A histidine on one helix of the target, a SnoaL-like domain-containing protein from Pseudomonadota, is met by both framework and loop residues of the starting nanobody. All structures and binding outcomes here are computer predictions, not measurements.

Target sequence: MTDQAFEQLLLRFTAAAEAGDGQAFAACFTPDGIYHDYIYGDHQGHADIAHMLVNLFRRDAGPDYRWEMRDPVCNGRIGYAWSLSSFTSQVPEFAGRSVVIDGMSRFGLRDGLICDYSESVNGGVAMAQLGVAAPRIEKVLQRWAKQLRERPAVQAYLQRPKGRWPGPAQ

Starting binder: QVQLQESGGGLVQAGGSLRLSCAGSGRTSSIPTMAWFRQAPGKEREFVSSINWRTSITVYRDSVKGRFTIARDNAANAVYLQMNSLKPEDTAVYYCAAYISIFGRRYWGQGTQVTVSS

Numbering runs sequentially along each chain, without an antibody scheme, which makes that histidine H51. Edits are always to the binder, and the starting design is the first lead.

## Trial 1: G104T

G104 in CDR3 only grazes target I39. Is G104T predicted to compromise binding relative to the current lead? Yes, severely. No reliable pose emerges, perhaps because the loop needs glycine's small size or backbone freedom.

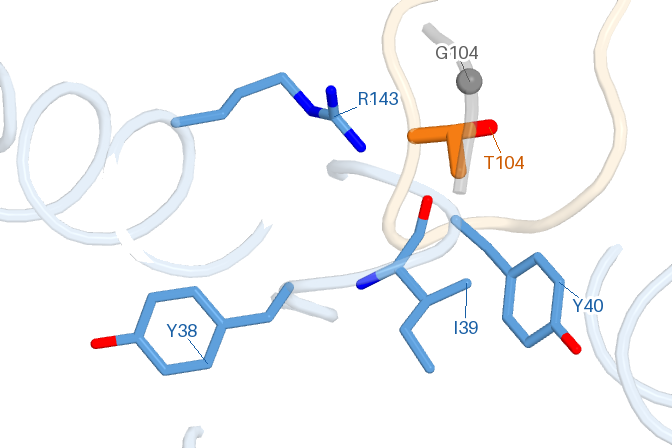
G104T overlaid on the earlier pose near target I39, Y40 and R143, with the old side chain gray, the new one orange and target residues blue. In every panel, a dashed line is a polar contact in that particular model; the text goes by what most predictions agree on, which may be fewer bonds.

## Trial 2: N52S and I57Y

In CDR2, N52 brushes target N55 and R59, while the I57 backbone hydrogen-bonds to N55. In predicted binding, is the N52S, I57Y variant an improvement or a regression? A regression. S52 rests against target N55, and Y57 keeps the backbone bond while reaching target V54. These added contacts do not explain the loss.

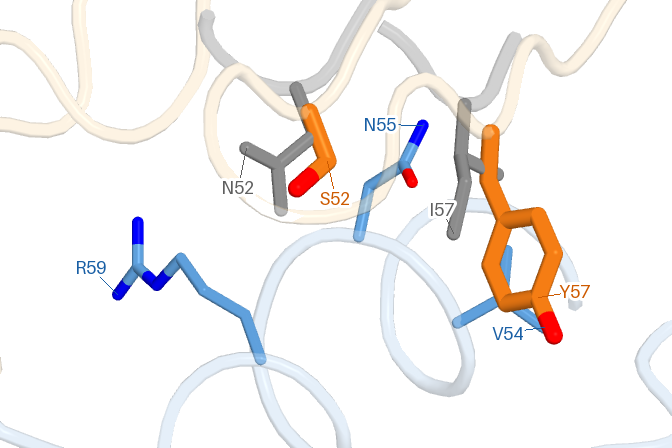
I57Y and N52S beside target V54, N55 and R59.

## Trial 3: V59M, Y99W and S101W

V59 in CDR2 lies against target H51 and V54. In CDR3, Y99 hydrogen-bonds to target H51 and R59 and touches L56, while S101 skims R59. After V59M, Y99W and S101W, is the binder expected to bind more or less avidly? Far less avidly.

M59 trades target V54 for A50. Both tryptophans bond to target Y40, and W101 also reaches D60, V91 and L130. Position 99 loses both its original hydrogen bonds, a plausible cost, although no edit is isolated.

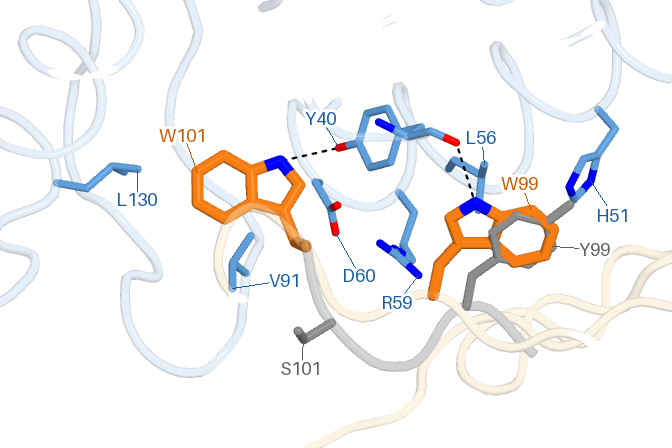
Y99W and S101W among target Y40, H51, L56, D60 and V91.

## Trial 4: F103M

F103 in CDR3 nestles among target F94, M127, V132, R136 and V140, and its backbone bonds to R143. Does F103M enhance modelled binding? No, it sharply reduces it, leaving no dependable pose. A flexible methionine probably cannot fill this largely hydrophobic pocket as a broad ring does.

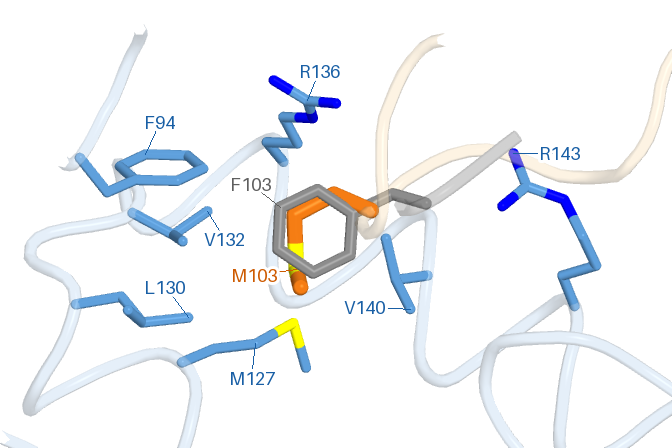
F103M with target F94, M127, V132, R136, V140 and R143.

## Trial 5: S50H, I57H and R106H

S50 in CDR2 hydrogen-bonds to target H51 and N55, the I57 backbone bonds to N55, and R106 in CDR3 just reaches target D42 and H43. Do S50H, I57H and R106H compromise predicted binding? Yes, badly. The binder cannot be placed with confidence. Histidine may be too bulky for the serine's polar niche, but the other edits could share the blame.

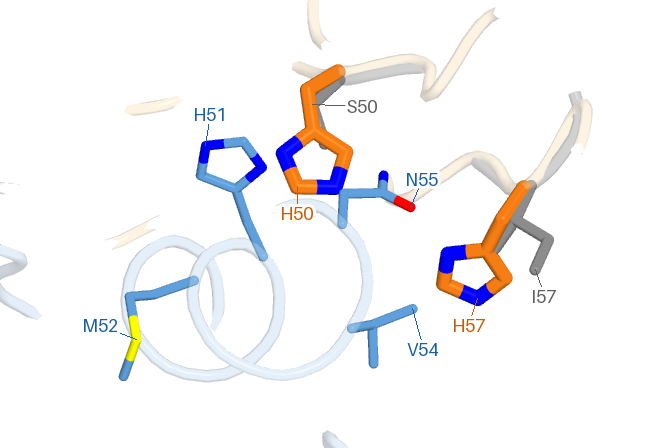
S50H and I57H overlaid on the earlier pose near target H51, V54 and N55.

## Trial 6: I57T and S101Y

I57 meets target N55 through its backbone, and S101 has only a glancing contact with target R59. Is the I57T, S101Y variant a computed improvement or a regression? An improvement, and both edits enter the current lead.

T57 preserves the backbone bond, and Y101 lies against target R59, V91 and P92, although binder T33 loses its packing against N55. The ring's new coverage is a likely source of the gain, but I57T may contribute.

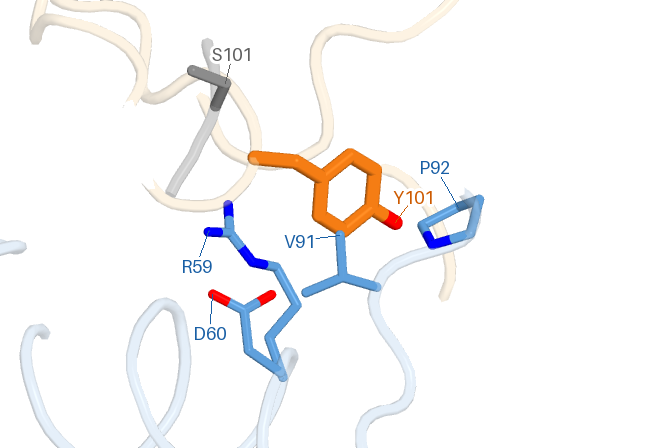
S101Y beside target R59, D60, V91 and P92.

## Trial 7: T58S and V59L

In CDR2, T58 grazes target N55, and V59 contacts target H51 and V54. After T58S and V59L, is modelled binding more or less avid? Less avid. S58 has no lasting contact, and L59 keeps H51 but loses V54. Valine's compact branching may suit this helix face better.

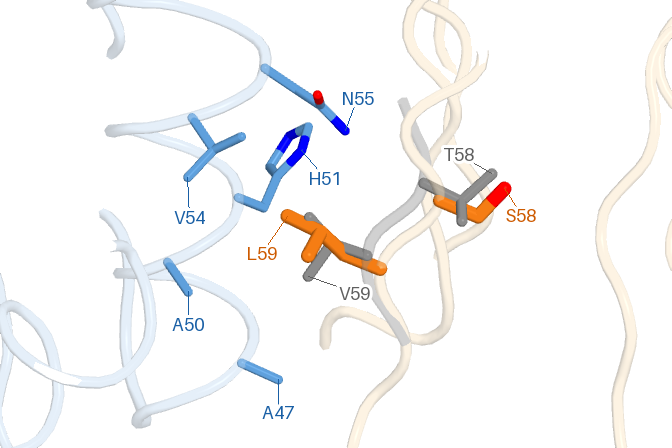
V59L and T58S near target H51, V54 and N55.

## Trial 8: I102M

In the current lead, I102 of CDR3 touches target V91 and F94. Does I102M enhance predicted binding? No, it is essentially unaltered, so isoleucine stays. M102 contacts target I39, Y40, D60 and V91 and makes a backbone bond to D60, but gives up F94. The gains and the loss may cancel.

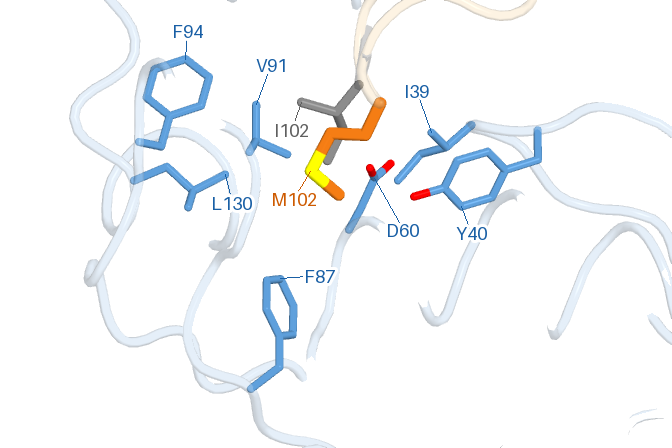
I102M among target I39, Y40, D60, V91 and F94.

## Trial 9: P32G

P32 in CDR1 rests against target R59. Is P32G expected to compromise binding? No, it is an improvement and is carried forward. G32 hardly reaches R59, and binder F37 and F103 lose contact with target D48 and F94, respectively. The contacts do not explain the gain, though removing a rigid proline might let the loop relax.

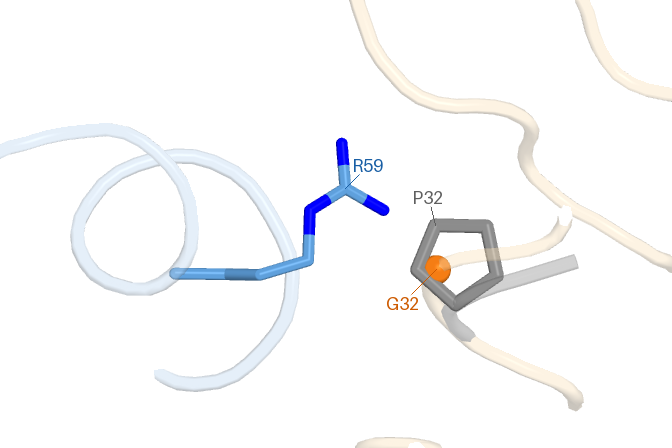
P32G beside target R59.

## Trial 10: T33W, I51T and V59Y

T33 in CDR1 hydrogen-bonds to target R59 and the N55 backbone, and touches L56. In CDR2, I51 brushes target N55, and V59 meets target H51 and V54. Do T33W, I51T and V59Y bring a predicted improvement or a regression? A large regression, with no trustworthy pose. Two big aromatic groups in place of small residues may crowd the target helix.

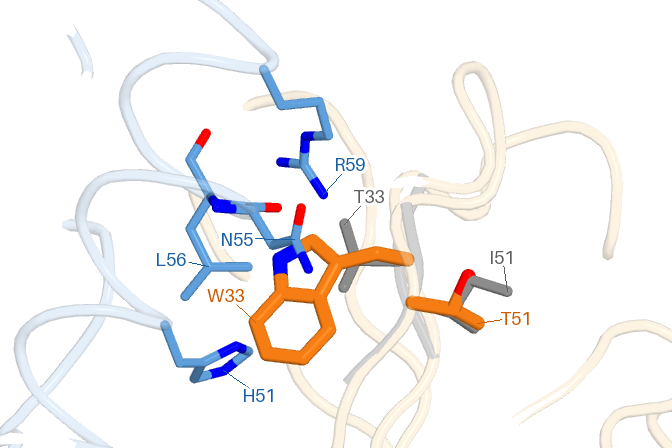
T33W and I51T overlaid on the earlier pose near target H51, N55, L56 and R59.

## Trial 11: R54W and G104K

R54 in CDR2 skims target Q90, and G104 lightly touches target I39 and Y40. After R54W and G104K, is computed binding more or less avid? Much less avid, and the binder's placement is uncertain. This echoes G104T and suggests that position 104 takes side chains poorly, although R54W may also matter.

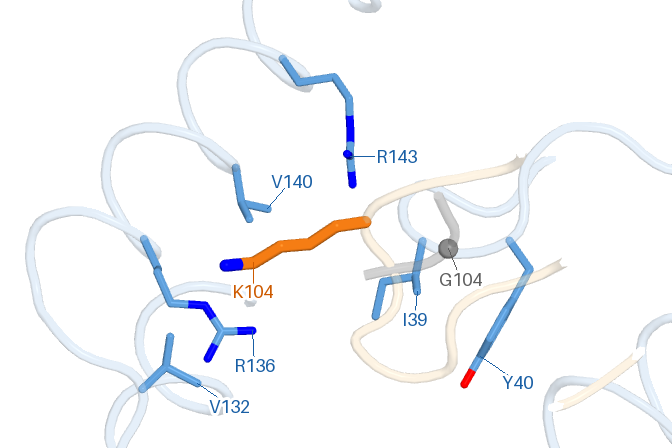
G104K overlaid on the earlier pose near target I39, Y40, R136 and R143.

## Trial 12: Y101F

Y101 covers target R59, V91 and P92. Does Y101F enhance modelled binding? No, it stays about the same, and the current lead keeps tyrosine. F101 makes the same contacts, so the hydroxyl appears dispensable.

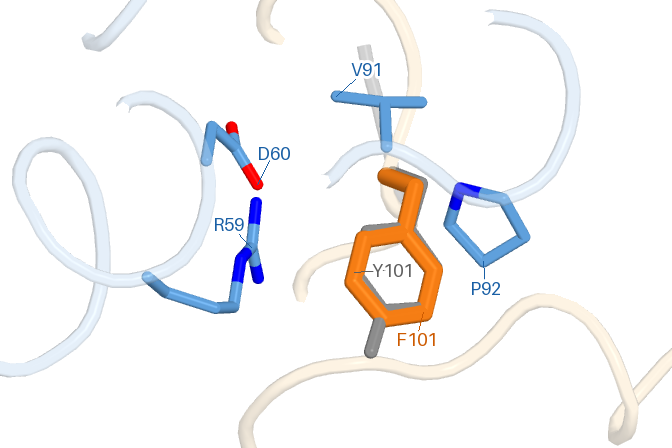
Y101F beside target R59, V91 and P92.

## Trial 13: Y101L and G104P

Y101 sits against target R59, V91 and P92, with G104 at the edge of target I39 and Y40. Do Y101L and G104P compromise predicted binding? Yes, they do. L101 loses V91, while P104 settles against I39 and Y40. The missing aromatic ring, a stiffer backbone or both could be responsible.

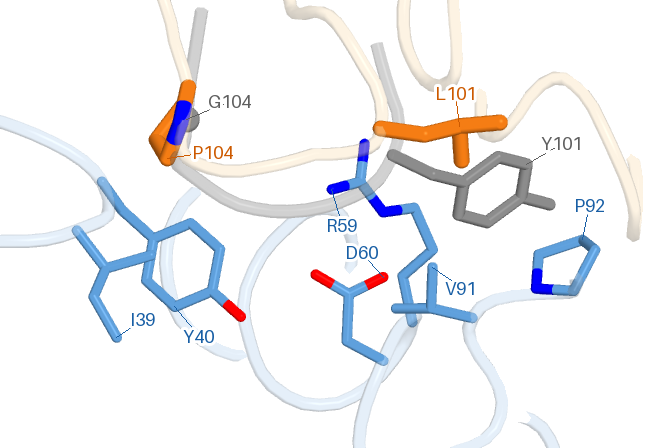
Y101L and G104P with target I39, Y40, R59, V91 and P92.

## Trial 14: I100F, I102M and R105G

In the current lead's CDR3, I100 grazes target R59, I102 now only brushes target R136, and R105 lies near target R143, another positive charge. In predicted binding, is the I100F, I102M, R105G variant an improvement or a regression? An improvement, and all three edits are kept.

The F100 backbone bonds to target R59. M102 makes a backbone bond to target D60 and contacts D60, F87, V91 and L130. G105 has no stable contact, while binder F103 gains target I39, F94 and W144 and loses V132. Less charge repulsion and a better seated loop are plausible reasons. I102M alone is neutral in an earlier lead, and no single edit can take the credit.

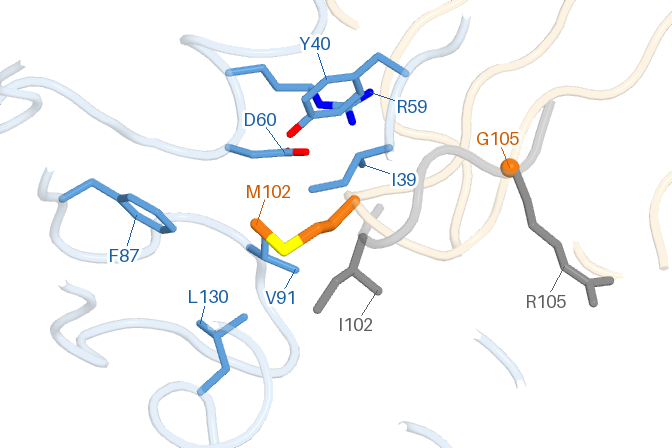
I102M and R105G with target D60, F87, V91 and L130.

## Trial 15: Y99R

Y99 hydrogen-bonds to target H51 and lies against H51 and L56. After Y99R, is the binder expected to bind more or less avidly? Far less avidly, with no convincing pose. Arginine probably cannot reproduce tyrosine's pairing of ring and hydroxyl, and its charge may be unwelcome near target R59.

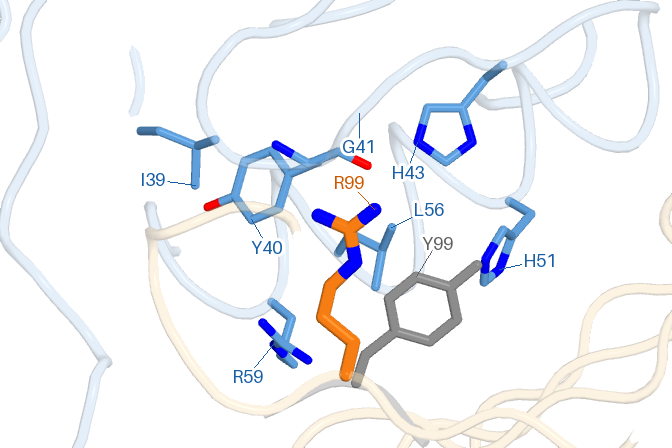
Y99R overlaid on the earlier pose near target Y40, H51, L56 and R59.

## What the target wants

The best design comes from trial 14. It carries P32G, I57T, I100F, S101Y, I102M and R105G, has a confidently modelled interface, and is predicted to bind far better than the start.

Final binder: QVQLQESGGGLVQAGGSLRLSCAGSGRTSSIGTMAWFRQAPGKEREFVSSINWRTSTTVYRDSVKGRFTIARDNAANAVYLQMNSLKPEDTAVYYCAAYFYMFGGRYWGQGTQVTVSS

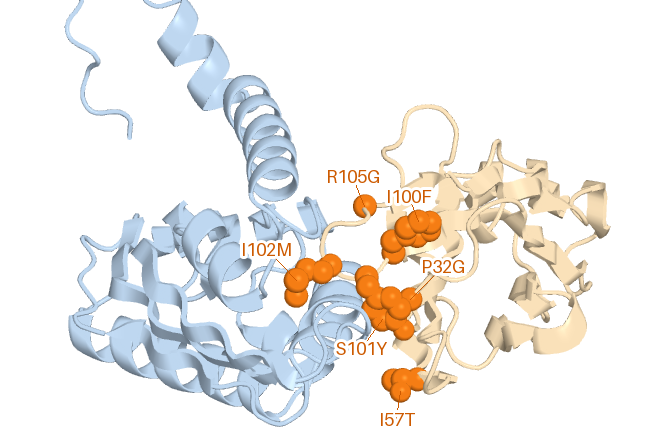
The whole final complex, with the target pale blue, the binder pale orange and side chains that differ from the start as orange spheres.

Along the target helix bearing H51 and N55, the predictions favor small hydrogen-bonding residues at binder positions 33 and 50, a compact valine at 59 and tyrosine at 99, with framework F47 packing alongside. In CDR3, they favor tyrosine or phenylalanine at 101 over target R59, V91 and P92, a hydrophobic side chain at 102, and phenylalanine at 103 in the pocket around target M127 and V140. Binder positions 57, 100, 102 and 103 add backbone hydrogen bonds, and glycine is preferred at 32 and 104.

The predictions argue against methionine at binder position 103, arginine at 99 and replacing G104. Less certainly, since those edits come in groups, they also argue against bulky residues at binder positions 33, 50 and 59, and a positive charge at 105 beside target R143.